Interviewer: The target is the photosystem I assembly protein Ycf3 from Synechococcales: MPRSQRNDNFIDKSFTVMADLILKVLPTNRRAKEAFAYYRDGMSAQADGEYAEALENYEEALKLEDDPNDKAFILYNMALVFASNGEHQKALDFYGRALELNSKMPQVLNNMAVIHHHLGSIAEENGDADEADRCYDLAADCWGKAIRLAPNNYIEAQNWLKTSGRGSVDVYF

The starting design is a 64-residue minibinder: MFSFISFLESMKEFLLHLLTKAFNAVIAKLKSSDDGNFPFLKELLEKIYNKMKKFIEDFFKKEQ

Predicted starting complex, target first:
Amino acid sequence: MPRSQRNDNFIDKSFTVMADLILKVLPTNRRAKEAFAYYRDGMSAQADGEYAEALENYEEALKLEDDPNDKAFILYNMALVFASNGEHQKALDFYGRALELNSKMPQVLNNMAVIHHHLGSIAEENGDADEADRCYDLAADCWGKAIRLAPNNYIEAQNWLKTSGRGSVDVYF
Amino acid sequence: MFSFISFLESMKEFLLHLLTKAFNAVIAKLKSSDDGNFPFLKELLEKIYNKMKKFIEDFFKKEQ
Repeated sequence: MPRSQRNDNFIDKSFTVMADLILKVLPTNRRAKEAFAYYRDGMSAQADGEYAEALENYEEALKLEDDPNDKAFILYNMALVFASNGEHQKALDFYGRALELNSKMPQVLNNMAVIHHHLGSIAEENGDADEADRCYDLAADCWGKAIRLAPNNYIEAQNWLKTSGRGSVDVYF
Repeated sequence: MFSFISFLESMKEFLLHLLTKAFNAVIAKLKSSDDGNFPFLKELLEKIYNKMKKFIEDFFKKEQ
């Protein structure tokens, strides 16, 4: 097996063991345990690159999950699948839904910023300076928020904000 | 697109979320049944929580 696939299997098994140990301490009902089982199966499928299967399992987990923070994690993984398939607008929609349920997920904001920056670079290559600036401003807004939540992370984004003339990031610290 | 790194991050953040929920649940149970030992038990649980949090963070940092 490729080294990355072997590491994914080890990481997936390790995640499952750690999550199961922690869940034994939580007072969880049957419905919540079933939601987690679908979520875990979705993650296992996503790790294997079986994206349709991953989304099917995540949809079942969403139906069962009542905790908005847990829903936000499911939505985040669904957005990652859409982004991996190049479905940028769907990815942004699911990231936005995750952020509505849990506004303290810097990884969501960072991934939204990456998409906006990518769309901005495409617009720039196409000679659409107004669209490029709009996308880059959206990326800067998302990265500014992510950096405020996790100020020691996203060093590449911090550098881009400064070199692109969007350097209000220091104000957010 | 760095979807694999983001996926690893999603696993880490979910485990930390679960750990915090479990810590809060145990703290609440200890507080309701405390007969004078709560400050000691809370401090011990905080040490366990911080050790588990660091283990999770280090595990995923090693894997990138």

Where do they meet?

Designer: The binder's first helix lies along a largely nonpolar surface that includes the target's F15, M18, I22, Y39 and F73, with the acidic D67 and D70 alongside. Its second helix reaches the target's F10, I11, S14 and M18. All structures and binding effects here are computed predictions, not laboratory measurements.

Interviewer: How does the binder fare with F4L+L15A+F59Y?

Designer: It ranks lower than the start. Binder position 4 moves from the target's D8 to N111 and V114. A15 keeps the target's F15 but loses M18 and A19, and Y59 only grazes a patch where phenylalanine sat snugly. Thinner nonpolar contact is a plausible cause, though no single mutation can be blamed.

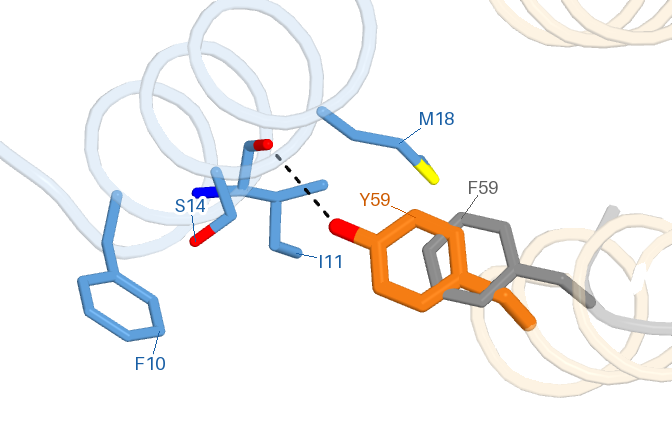
F59Y beside the target's F10, I11, S14 and M18, with the old side chain gray, the new one orange and target residues blue. These views use one predicted model apiece and draw its polar contacts as dashes; the discussion ignores those that don't recur across predictions.

Interviewer: What about M11L+F14Y+L18W, all in the first helix?

Designer: That candidate ranks far lower, and the model cannot place it reliably. The original side chains cover a nonpolar stretch including the target's I11, F15, A19, L23 and Y39. A bulky tryptophan might crowd it, but there are no trustworthy new contacts to check that against.

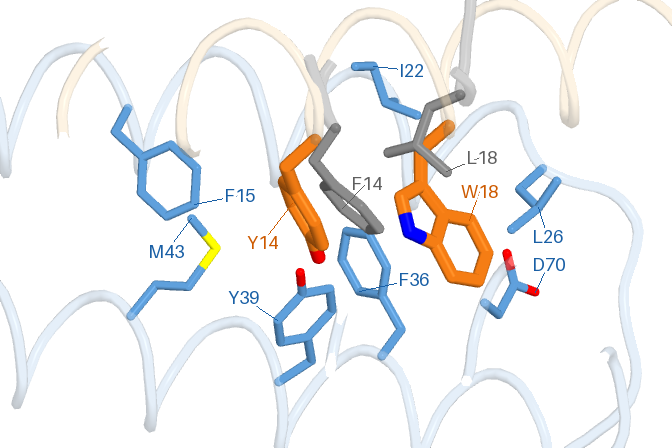
F14Y and L18W with the target's F15, I22, L26, F36, Y39, M43 and D70.

Interviewer: And S3E, in the opening loop?

Designer: The ranking stays about level. Serine's hydrogen bond to the target's S84 gives way to one from the binder's backbone to the target's N110. The binder's F2 finds new partners while its F4, S6 and E9 lose contacts, suggesting that this end can rearrange at little cost.

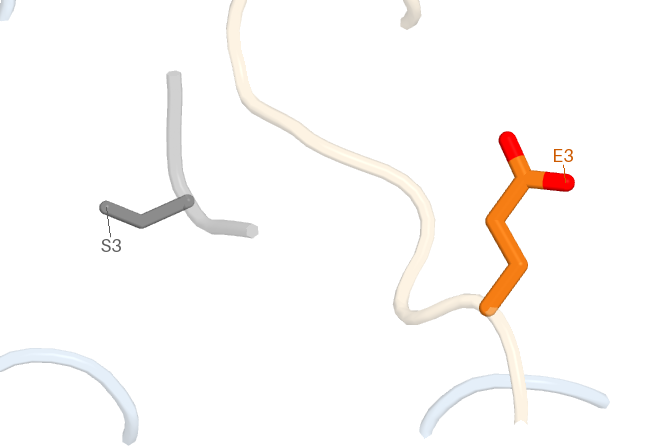
S3E, with the old binder laid onto the new pose and no target residue near enough to draw.

Interviewer: What does L19K do in the first helix?

Designer: It ranks far lower, with no dependable bound structure. The binder's L19 rests against the target's I22. Lysine probably brings a charge where it is poorly solvated, which could disturb the interface or the binder's own fold.

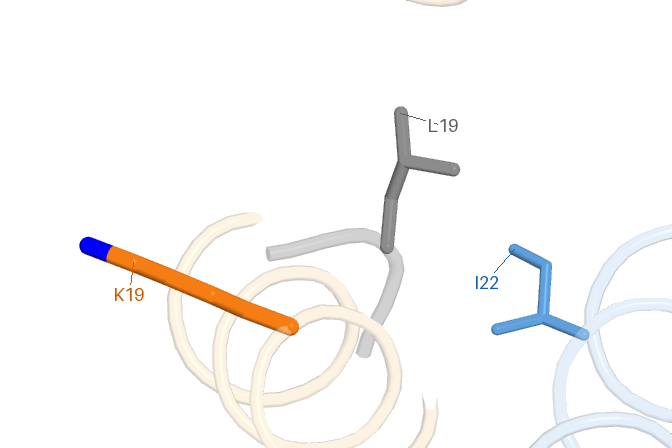
L19K, laid onto the earlier design's pose, beside the target's I22.

Interviewer: How about F55Y, in the second helix?

Designer: There is little change in rank. Tyrosine leans on the target's M18 just as phenylalanine does, and its hydroxyl gains no evident partner.

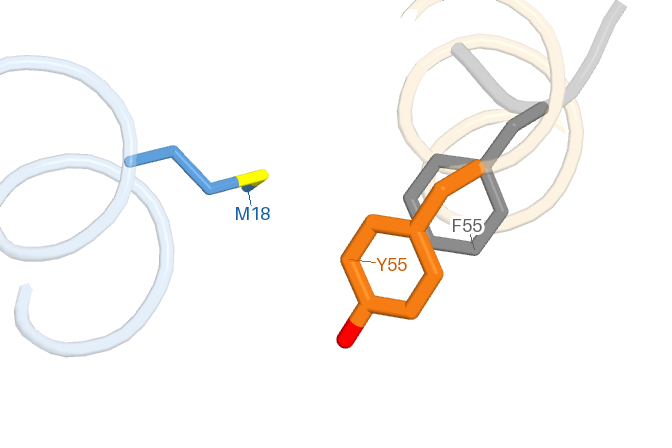
F55Y beside the target's M18.

Interviewer: And the larger ring of F55W?

Designer: It ranks about the same as the start. Tryptophan also meets only the target's M18, so this position seems to accept different aromatic rings without rewarding size.

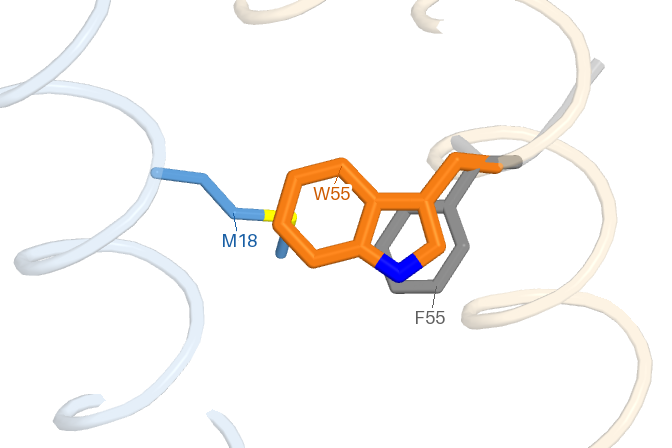
F55W beside the target's M18.

Interviewer: What happens with S6N, early in the first helix?

Designer: The candidate holds roughly the same rank. The binder's S6 touches the target's L80 and hydrogen-bonds to N111 and, through the backbone, Y76. Asparagine merely brushes Y76 and L80. Those bonds appear dispensable, or else new contacts from the binder's F2 compensate.

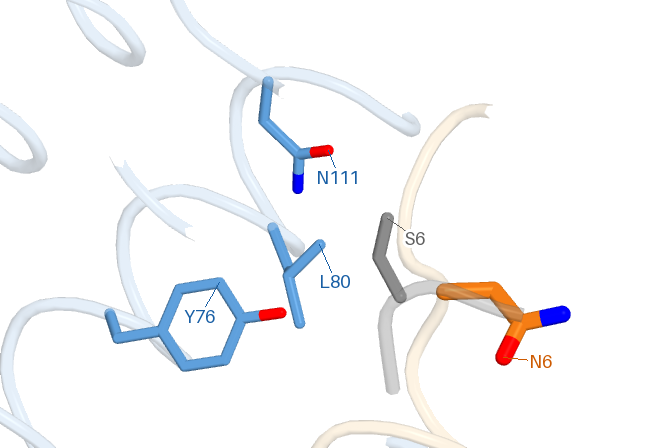
S6N with the target's Y76, L80 and N111.

Interviewer: Does E13Y, further along that helix, matter?

Designer: Its rank is essentially unchanged. Glutamate lies against the target's F73, whereas tyrosine meets Q107, which the binder's E9 lets go. It looks like an even trade.

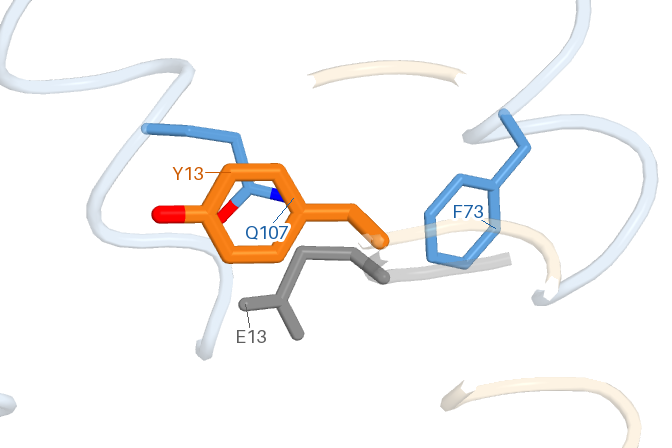
E13Y with the target's F73 and Q107.

Interviewer: What comes of F14E+K21Y+F59H?

Designer: It ranks far lower, and no credible pose emerges. Glutamate replaces a ring nestled among the target's F15, F36, Y39 and F73. Tyrosine removes the charge that pairs with the target's D67 and D70, and histidine is more polar than the ring it replaces by the target's M18. Any of these could hurt.

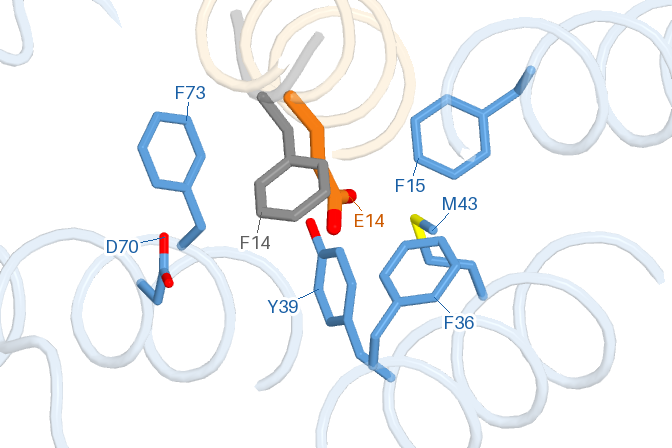
F14E, laid onto the earlier design's pose, with the target's F15, F36, Y39, M43, D70 and F73.

Interviewer: And H17Y, in the first helix?

Designer: This one ranks higher and becomes the best design so far. Histidine already touches the target's N69 and F73 and hydrogen-bonds to D70. Tyrosine keeps those partners, lies against D70 and bonds to both its side chain and its backbone. The longer ring with its hydroxyl seems well suited to this border between aromatic and acidic surface.

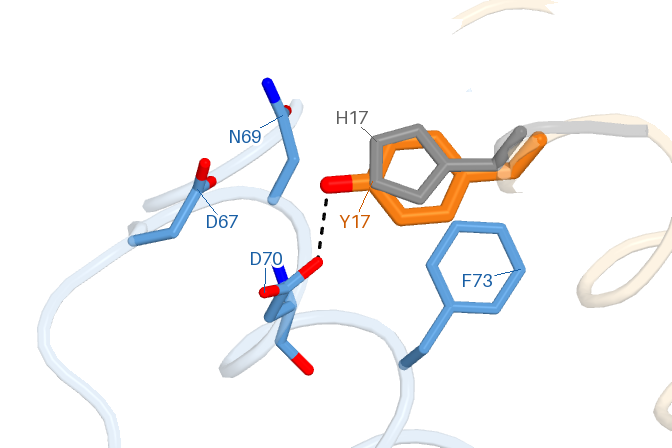
H17Y with the target's D67, N69, D70 and F73.

Interviewer: With Y17 in place, what does L15V do?

Designer: It ranks lower. Leucine spans the target's F15, M18 and A19, but valine reaches only F15, as alanine did. The binder's F60 also takes over from F55 at the target's M18. Position 15 probably needs leucine's reach, and valine is less comfortable in a helix too.

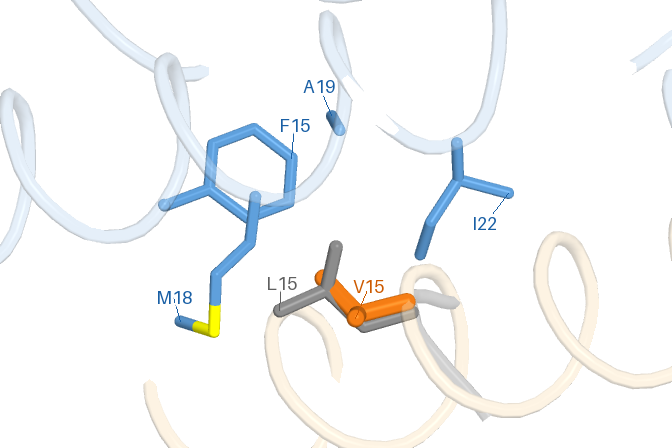
L15V with the target's F15, M18, A19 and I22.

Interviewer: What about Q64M, at the binder's very end?

Designer: The candidate ranks higher, so M64 joins Y17 in the best design so far. Neither glutamine nor methionine has a lasting contact with the target, and the interface does not explain the gain.

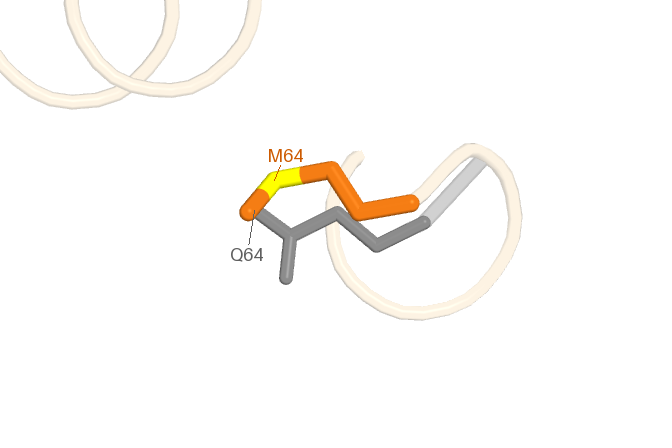
Q64M, with no target residue near enough to draw.

Interviewer: How does F4R+M11Q+F14Y compare with that design?

Designer: It comes out lower. R4 forms a salt bridge with the target's D8 but gives up A47, Q11 trades the target's I11 for M43, and Y14 keeps phenylalanine's neighbours. The binder's F2 also leaves the target's L80. Lost nonpolar contact may outweigh the new charge pair, but the mutations cannot be separated.

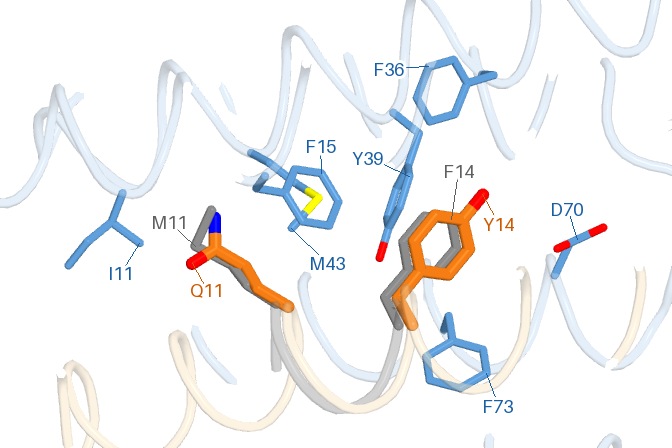
F14Y and M11Q with the target's I11, F15, F36, Y39, M43, D70 and F73.

Interviewer: And E13A+F14Y+A25Y?

Designer: That combination ranks higher, and all three mutations are carried forward. The binder's A25 only skims the target's L26 and P27, while Y25 lies against both and adds V25. Y14 stays among the target's F15, Y39 and F73 but loses F36. A13 largely releases the target's Q107 to the binder's E9, and the binder's L15 and L18 gain the target's I22. Wider nonpolar coverage may explain the gain, though none of the three earns the credit alone.

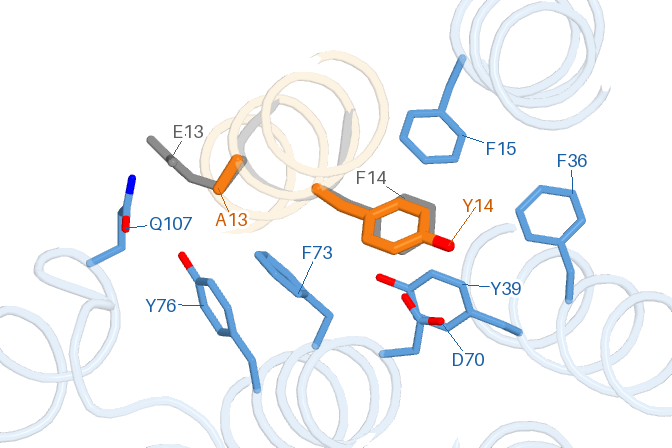
F14Y and E13A with the target's F15, F36, Y39, D70, F73, Y76 and Q107.

Interviewer: From there, what does S6M+M11Q+E63L give?

Designer: It ranks about even with the best design so far. M6 adds the target's V114 to L80, and L63 picks up the target's I11 as Q11 loses it. The binder's L15 and L18 leave the target's I22, while its L19 gains it. The exchanges may simply cancel.

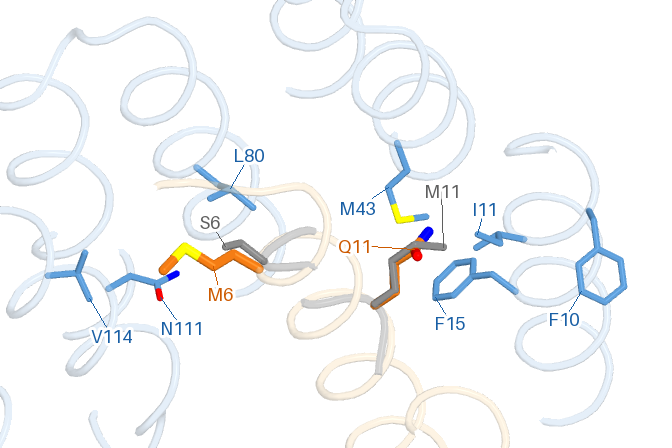
M11Q and S6M with the target's F10, I11, F15, M43, L80, N111 and V114.

Interviewer: And S6M alone?

Designer: Again the rank hardly moves. Methionine reaches the target's V114, but the binder's L15 and L18 lose the target's I22, and its Y25 loses the target's V25. Neither asparagine nor methionine shows an advantage over serine, which stays.

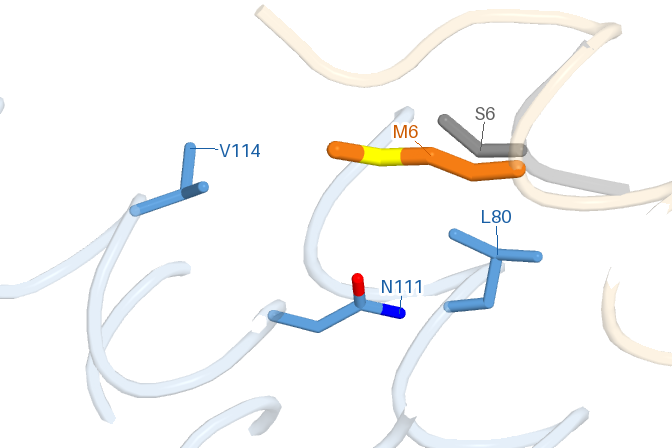
S6M with the target's L80, N111 and V114.

Interviewer: What about S3D, back in the opening loop?

Designer: It ties, more or less, with the best design so far. In this background neither serine nor aspartate holds on to the target. As with glutamate, an acidic side chain seems tolerated but unhelpful.

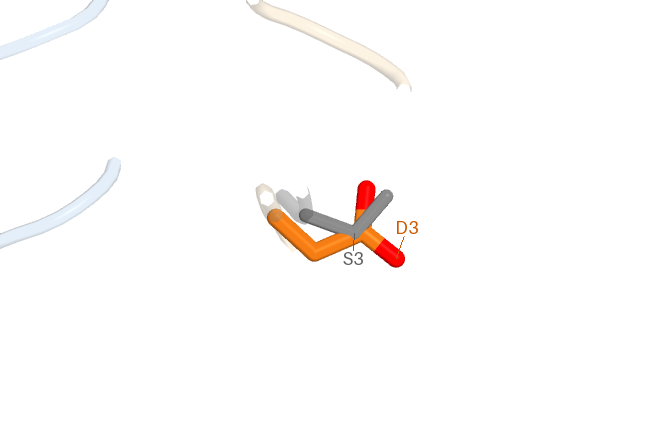
S3D, with no target residue near enough to draw.

Interviewer: How does L8V+Y14L+L19M turn out?

Designer: It ranks far lower. Binder position 8 has no stable target contact either way. L14 keeps tyrosine's partners and adds the target's M43, and M19 sits closer against the target's I22. Yet the pose shifts, and the binder's F2 loses the target's L80, A83 and N111. Perhaps the ring at 14 helps seat the helix, though the other mutations could be responsible.

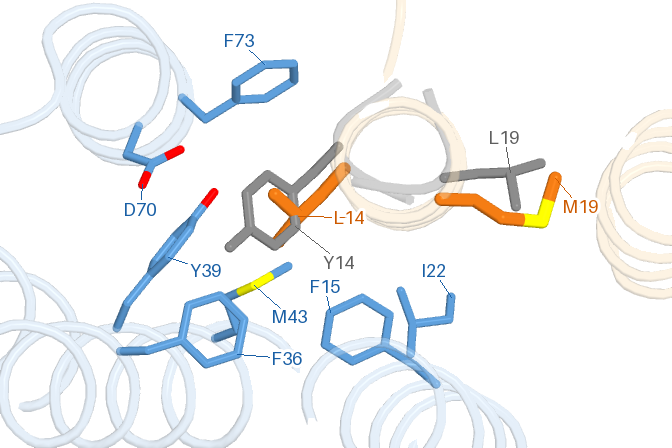
Y14L and L19M with the target's F15, I22, F36, Y39, M43, D70 and F73.

Interviewer: And K21I, in the first helix?

Designer: The candidate ranks far lower, and the model finds no convincing way to dock it. Lysine runs its hydrocarbon stem along the target's L26 and forms salt bridges with D67 and D70. Isoleucine offers those acids no partner. Since this is the only mutation, it supports the inference that the charge pairing anchors the helix.

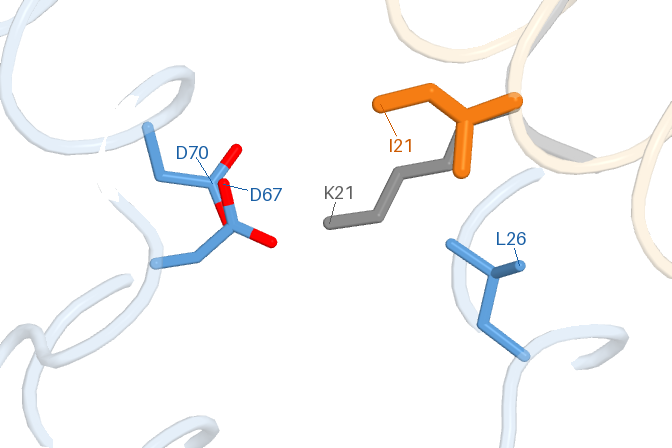
K21I, laid onto the earlier design's pose, with the target's L26, D67 and D70.

Interviewer: Which design is best overall?

Designer: The one carrying E13A+F14Y+H17Y+A25Y+Q64M. It ranks far higher than the start and has a confidently predicted interface. Its sequence is: MFSFISFLESMKAYLLYLLTKAFNYVIAKLKSSDDGNFPFLKELLEKIYNKMKKFIEDFFKKEM

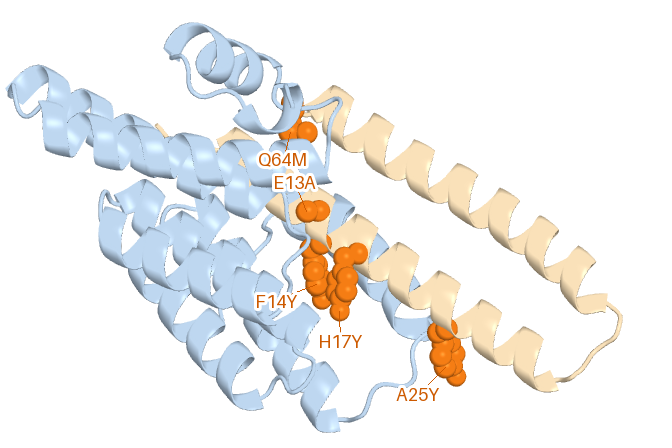
The final complex, with the target pale blue, the binder pale orange and side chains that differ from the start as orange spheres.

Interviewer: So what does this target want from a binder?

Designer: The predictions favor a helix with a nonpolar face and well-placed partners for the target's acids. The clearest preferences are binder K21, pairing with the target's D67 and D70, and binder Y17, hydrogen-bonding to D70 while resting against F73.

On the nonpolar face, they favor an aromatic ring at binder position 14, among the target's F15, Y39 and F73, and leucines at 15 and 18 over the target's A19 and I22. Binder Y25 extends that face to the target's V25, L26 and P27, although its benefit is seen only in combination. The binder's F2, F7, F55 and F59 add coverage around the target's L80, M43 and M18, with any of the tested aromatics acceptable at 55.

Binder positions 3, 6 and 13 appear tolerant, and the gain at 64 remains unexplained. The predictions argue against removing the charge at 21, putting lysine at 19 or shortening the side chain at 15. More tentatively, they also disfavor giving up the ring at 14.